# Mutating a minibinder against a Mor domain protein

The target was a Mor transcription activator domain-containing protein from Roseobacteraceae.

Target sequence: MSHLPDNPTPDRPPAPEARPAIRYPRHPAHLDPYIEVLGPELAVSFLVMFGGAPLYFPDDPMGRSSAEHLIGAVRLRELGQRMPSNRVAIPMPKNWLIRALHAEGLSMPQICRTLKTSHSNVKRTLREARQGRYDD

Starting binder sequence: QDLEELVRELFEEAIEAFRRGRRITAVFYEYYQRIYDIFGYDGDGSDEEARRRIREFLAELYAELRREEERRRQ

Structure prediction before any mutation:
Amino acid sequence: MSHLPDNPTPDRPPAPEARPAIRYPRHPAHLDPYIEVLGPELAVSFLVMFGGAPLYFPDDPMGRSSAEHLIGAVRLRELGQRMPSNRVAIPMPKNWLIRALHAEGLSMPQICRTLKTSHSNVKRTLREARQGRYDD
Amino acid sequence: QDLEELVRELFEEAIEAFRRGRRITAVFYEYYQRIYDIFGYDGDGSDEEARRRIREFLAELYAELRREEERRRQ
């Protein structure tokens, strides 16, 4: 990896386009373990991938699960310590995920495909967020 | 064509997009959708083996993007 400065030469691609820090919407309390252990950015990816399915949380992860590949052994163990058992149905908080993915800059079609939900559901959720329903 | 080969070609494309300075999550969700498209899978729970394979590829993609980010920060 080169130690290139933030001000690249004219024939080099510019520094990554500056984006505002993502302000994630307020999450419901039952997501606290996921947000606290993973941070909001990784938690969104985790919930997108595993939401609505049971997941096994071994005491000593052995490197075989896609959850461990996604979040790493340390975070998987920490998350498991927050769970009520070693096999847990992962929440699928579609309304929060719609708002989070929108904050990350995904388009309406991308949100629909990512969460497998309708355009009308996404539009309604985002309209309600603008109207203050979720305290975002 | 072997689905694993096609997915690996997408991994290389995703890493290149990341190298152009895209945020990891932006690349991840773009290629998340592309992987589902390749499998022809709408995600409504028709084939659990396909869902498992897709999740494995996506988790590996995220891991590769993180490794590339770490490499570029050294």

All structures and outcomes here were predicted computationally, and none has been tested experimentally.

## F28R and E56Q

The first mutant paired F28R in the binder's second helix with E56Q in its third. F28 had rested against target M49, while E56 only grazed target S66.

The pair was predicted to diminish binding, so the starting sequence remained the working design. The mutant could not be placed reliably on the target. Putting a charge against a nonpolar methionine may have been costly, though neither mutation was tested alone.

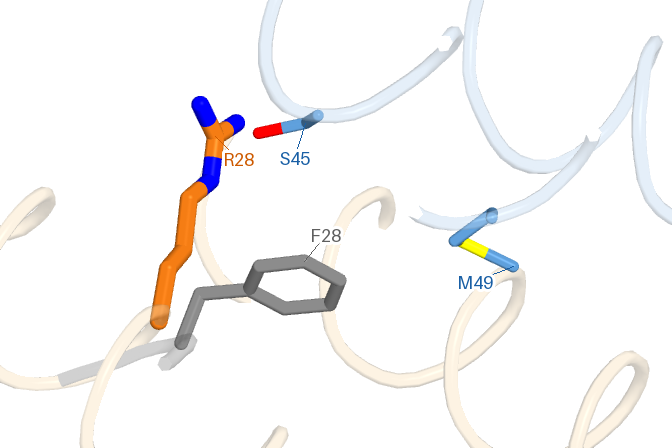
F28R near target S45 and M49, overlaid on the earlier pose, with the old side chain gray, the new one orange and target residues blue. Throughout, dashed lines are the polar contacts of just the one model drawn; the description keeps to bonds found in a majority of the models.

## R55L

In the binder's third helix, R55 lay against target M49 and F50. Replacing it with leucine was predicted to boost binding greatly, and this mutant became the working design.

L55 kept both partners, and binder E60 gained a contact with target H69. Leucine probably suited this hydrophobic patch because it could cover it without pulling a charged group out of water.

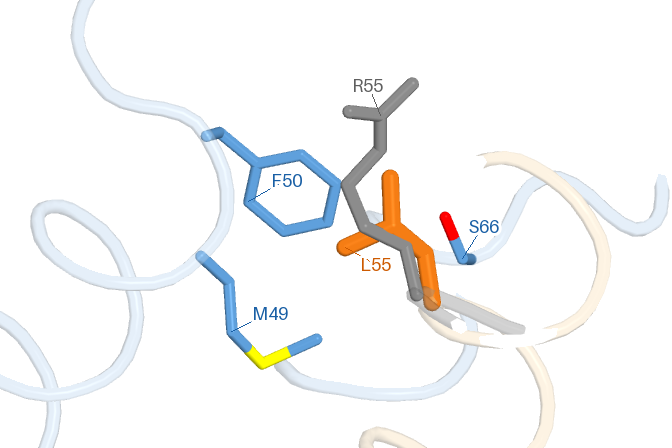
R55L beside target M49, F50 and S66.

## Y62E

Farther along that helix, Y62E replaced a tyrosine that touched target L42, S45 and L70. Predicted binding fell sharply, and no dependable pose emerged. The target's leucines likely offered nothing to compensate for burying a carboxylate.

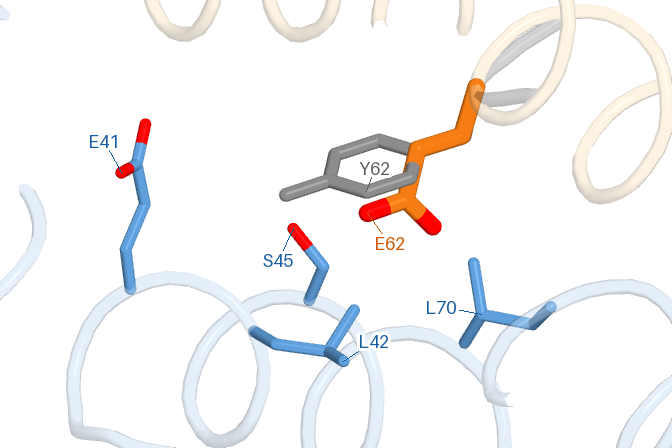
Y62E overlaid on the earlier pose, with target E41, L42, S45 and L70.

## E30K

E30K reversed the charge of a second-helix residue that only brushed target Q110. Predicted binding was essentially unchanged, and the mutation was not kept.

K30 found no lasting partner, although the backbone of binder G21 gained a hydrogen bond to target R19. Position 30 seemed too peripheral for its charge to matter much.

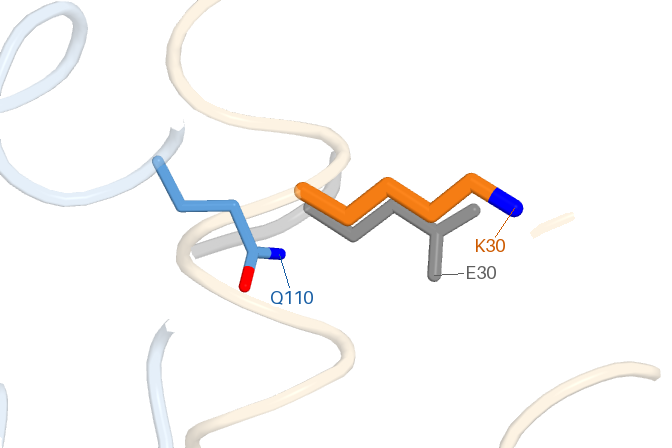
E30K beside target Q110.

## Y29H

Binder Y29, in the second helix, nestled among target V48, L101, L106 and T114 and hydrogen-bonded to the side chain and backbone of target S45. Histidine in its place was predicted to diminish binding severely.

H29 still touched all those residues and formed a hydrogen bond to target E104. Binder G21 and F28 also gained contacts with target R19 and S45, respectively. Even so, the smaller, more polar ring was probably a poor match for this largely hydrophobic pocket.

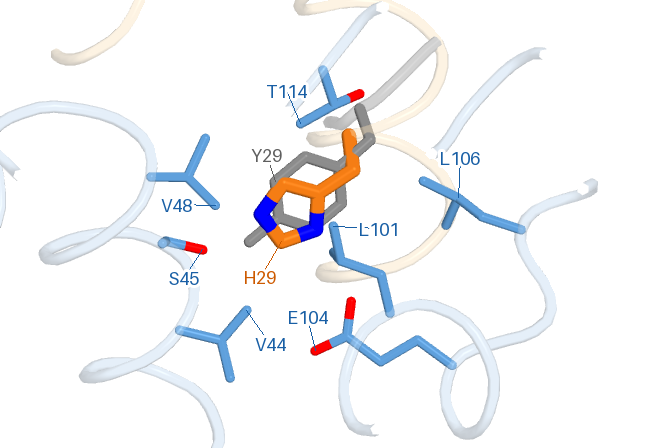
Y29H among target V44, S45, V48, L101, E104, L106 and T114.

## R22I

R22I altered a binder loop residue that had no consistent partner on the target. The mutation was predicted to diminish binding.

I22 only skimmed target R19, while binder E30 gained a hydrogen bond to target Q110. These contacts did not explain the loss.

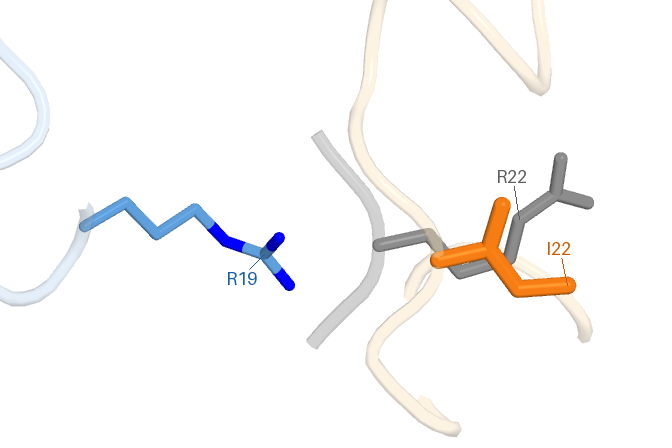
R22I near target R19.

## Y62N and R66L

This mutant changed two third-helix residues: Y62, which leaned on target L42, S45 and L70, and R66, which formed a salt bridge with target E41. Together, Y62N and R66L were predicted to diminish binding greatly.

The binder's placement became uncertain. Asparagine offers little nonpolar surface and leucine cannot form a salt bridge, so either mutation could have contributed.

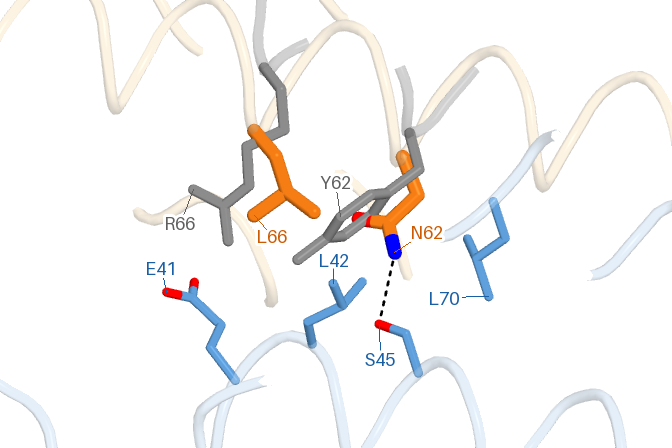
Y62N and R66L with target E41, L42, S45 and L70.

## R23E and E56M

R23E came paired with E56M. In the binder's loop, R23 touched target I22, hydrogen-bonded to the backbone of target P20 and sat near the similarly charged target R19. Binder E56 scarcely reached target S66. Predicted binding held about level, and neither mutation was carried forward.

E23 traded the old contacts for a salt bridge with target R19, and M56 lay along target R64, S65, S66 and H69. Binder A26 and R66 picked up target Q110 and P16, respectively, while binder A59 lost target S66. The gains and losses may have cancelled out.

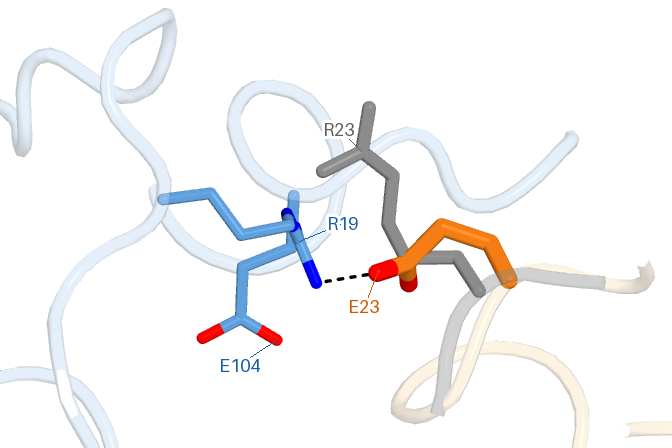
R23E with target R19 and E104, the earlier binder overlaid on the new pose.

## F28W and E30Q

In the second helix, F28W enlarged the ring that met target M49, and E30Q neutralized a residue at the fringe of target Q110. A large drop in binding was predicted, with no trustworthy pose.

Since position 30 had tolerated lysine, the bulk of tryptophan was the likelier cause, although this pair could not establish that.

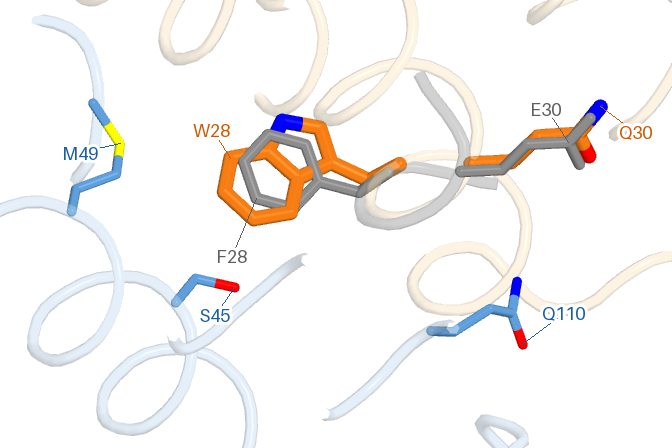
F28W and E30Q with target S45, M49 and Q110.

## L55H

L55H put histidine in place of the binder leucine covering target M49 and F50. It was predicted to diminish binding.

H55 kept both contacts and hydrogen-bonded to the backbone of M49, while the backbone of binder Q74 bonded to target R12. The added bonds apparently did not make up for placing a more polar side chain on this patch.

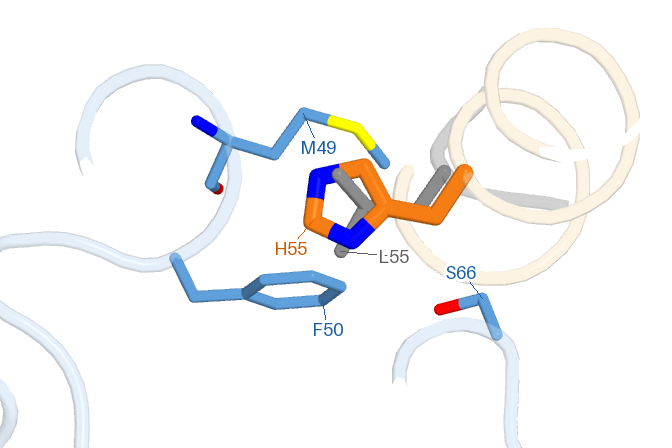
L55H beside target M49, F50 and S66.

## A59V

Binder A59, in the third helix, sat against target S66, H69 and L70. Enlarging it to valine was predicted to diminish binding steeply.

V59 touched the same residues, so the contacts alone gave no explanation. A branched side chain may have crowded a close fit, and valine also favors helices less than alanine does.

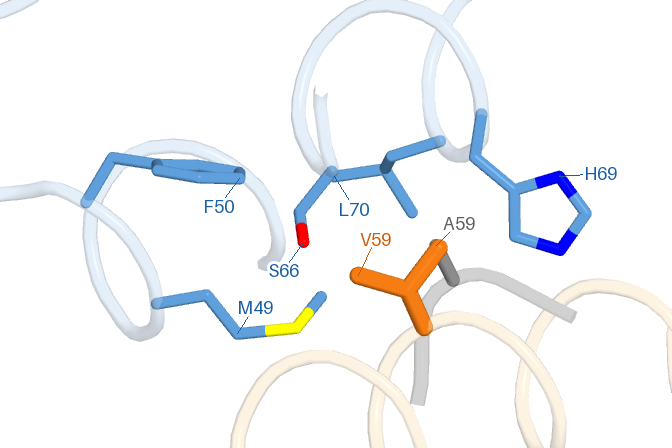
A59V among target M49, F50, S66, H69 and L70.

## Y29D

Y29D substituted aspartate for the binder tyrosine that bonded to target S45 and filled the space by V48, L101, L106 and T114. Modelled binding was much weaker, and the mutant had no well-defined position on the target. A short, charged side chain would probably leave the pocket underfilled and be costly to bury.

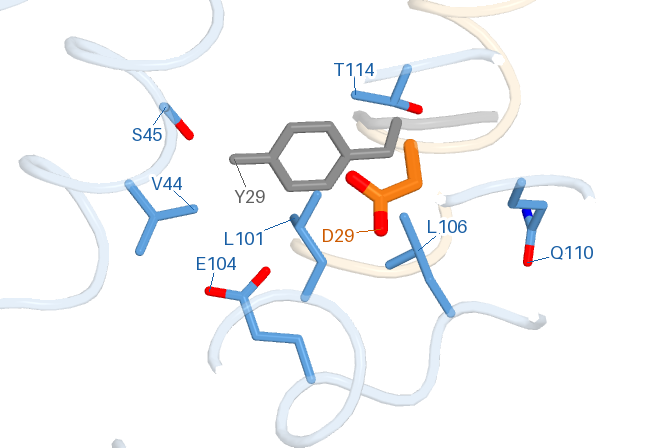
Y29D overlaid on the earlier pose, with target V44, S45, L101, E104, L106, Q110 and T114.

## Q33F and L58M

Q33 in the binder's second helix touched target R113, and L58 in the third touched target M49. Combining Q33F with L58M was predicted to diminish binding substantially.

Without a reliable pose, the cause stayed unclear. The rigid ring might have fitted poorly beside R113, or flexible methionine might have packed less well than leucine.

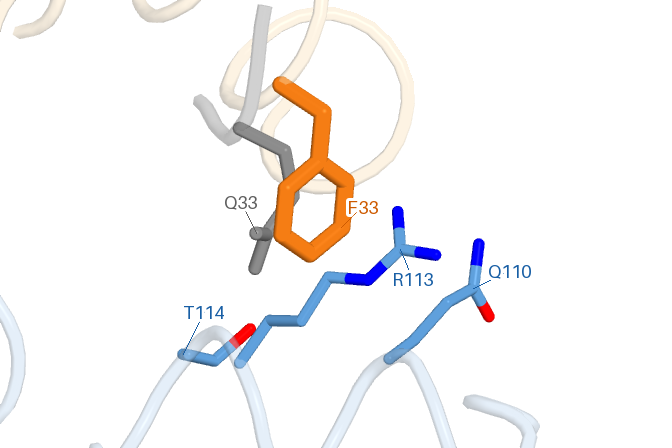
Q33F near target Q110, R113 and T114.

## L55K

L55K placed lysine where the binder's leucine met target M49 and F50. Binding was predicted to diminish sharply.

K55 held on to M49 but lost F50. Binder E60 also let go of target H69, while binder Y41 reached target K116. With arginine, histidine and lysine all trailing leucine, this patch appeared to prefer a nonpolar partner.

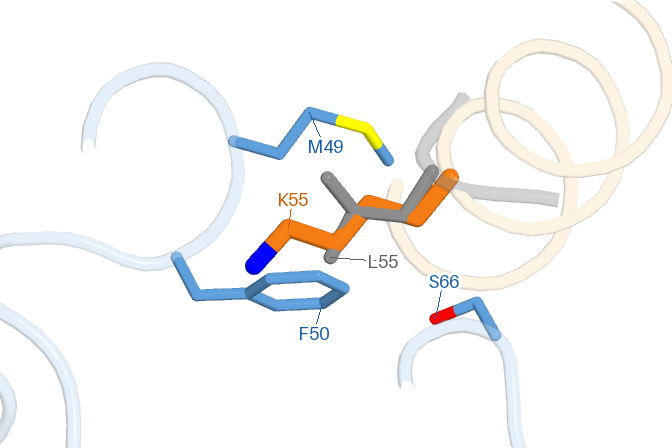
L55K beside target M49, F50 and S66.

## F28P and E60D

F28P removed the binder's ring from target M49, while E60D shortened the side chain touching target H69. The prediction was for greatly diminished binding, with no clear bound arrangement.

Proline lacks the backbone hydrogen bond donor that helices rely on and may have distorted the second helix, but a contribution from E60D could not be excluded.

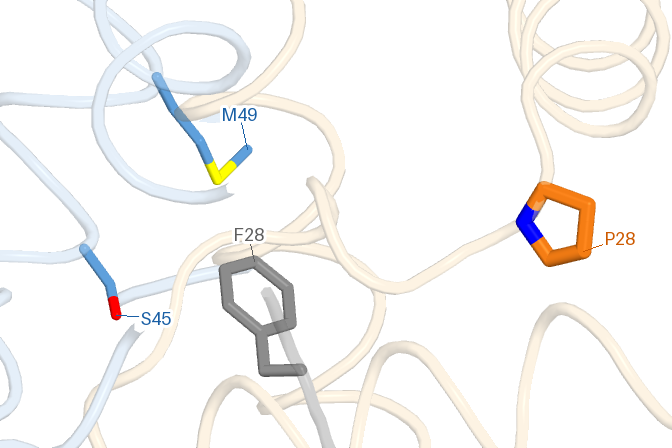
F28P overlaid on the earlier pose, with target S45 and M49.

## Y29F and A63V

Y29F removed the hydroxyl through which the binder's pocket tyrosine bonded to target S45. A63V enlarged a third-helix residue that lightly touched target H69. The pair was predicted to boost binding, and both joined R55L in the working design.

F29 lost the hydrogen bonds but contacted target V44 as well as S45, V48, L101, L106 and T114. V63 still only grazed H69. A fully nonpolar ring may have suited the pocket better, though neither mutation was isolated.

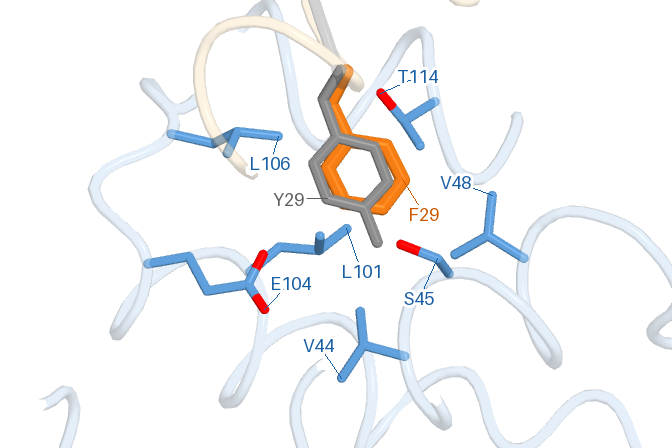
Y29F among target V44, S45, V48, L101, E104, L106 and T114.

## Y62L

Y62L exchanged the binder's ring against target L42, S45 and L70 for a smaller hydrophobic side chain. It made little difference to predicted binding, and tyrosine was retained.

L62 touched only L70. Set beside the glutamate and asparagine mutants, this suggested that nonpolar character mattered more here than the ring itself.

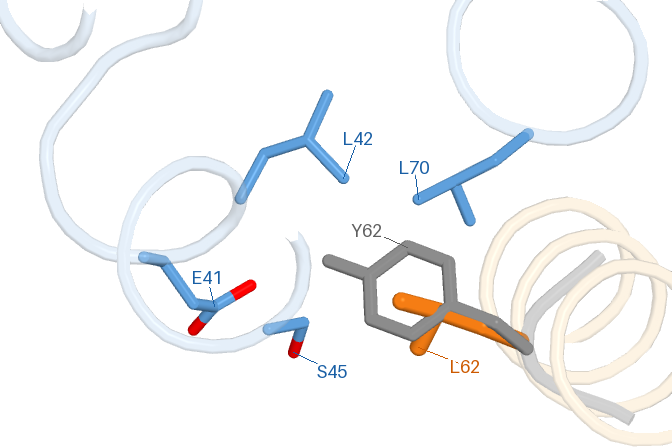
Y62L with target E41, L42, S45 and L70.

## R55L, Y29F and A63V together

The best design carried these three mutations. It was predicted to bind far better than the starting binder, with a confidently modelled interface.

Final binder sequence: QDLEELVRELFEEAIEAFRRGRRITAVFFEYYQRIYDIFGYDGDGSDEEARRRILEFLAELYVELRREEERRRQ

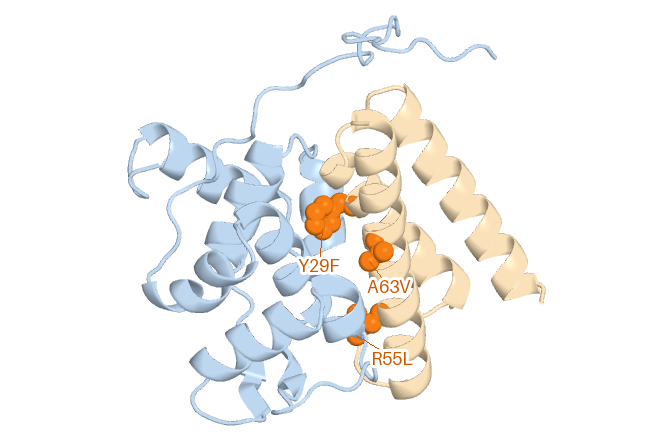
The final complex, with the target pale blue, the binder pale orange and the side chains changed by Y29F, R55L and A63V as orange spheres.

## What this target wants from a binder

The predictions favored a hydrophobic face spanning two binder helices. Position 29 did best with a large, mostly nonpolar ring in the pocket lined by target V44, V48, L101 and L106. Position 55 favored leucine against target M49 and F50, with binder F28 and L58 also gathered around M49. Position 59 preferred alanine to valine beside target H69 and L70, while position 62 accepted tyrosine or leucine.

Around that core, binder T25 met target E41 and E104, binder Y32 met target V48, and binder R66 formed a salt bridge with target E41, though their individual contributions were not tested.

The predictions argued against charged or small polar side chains at binder positions 29, 55 and 62, and against added bulk at 59. Keeping F28 also looked prudent, although it was only ever changed alongside another residue. Within the hydrophobic core, a new hydrogen bond did not make up for losing a well-matched nonpolar surface.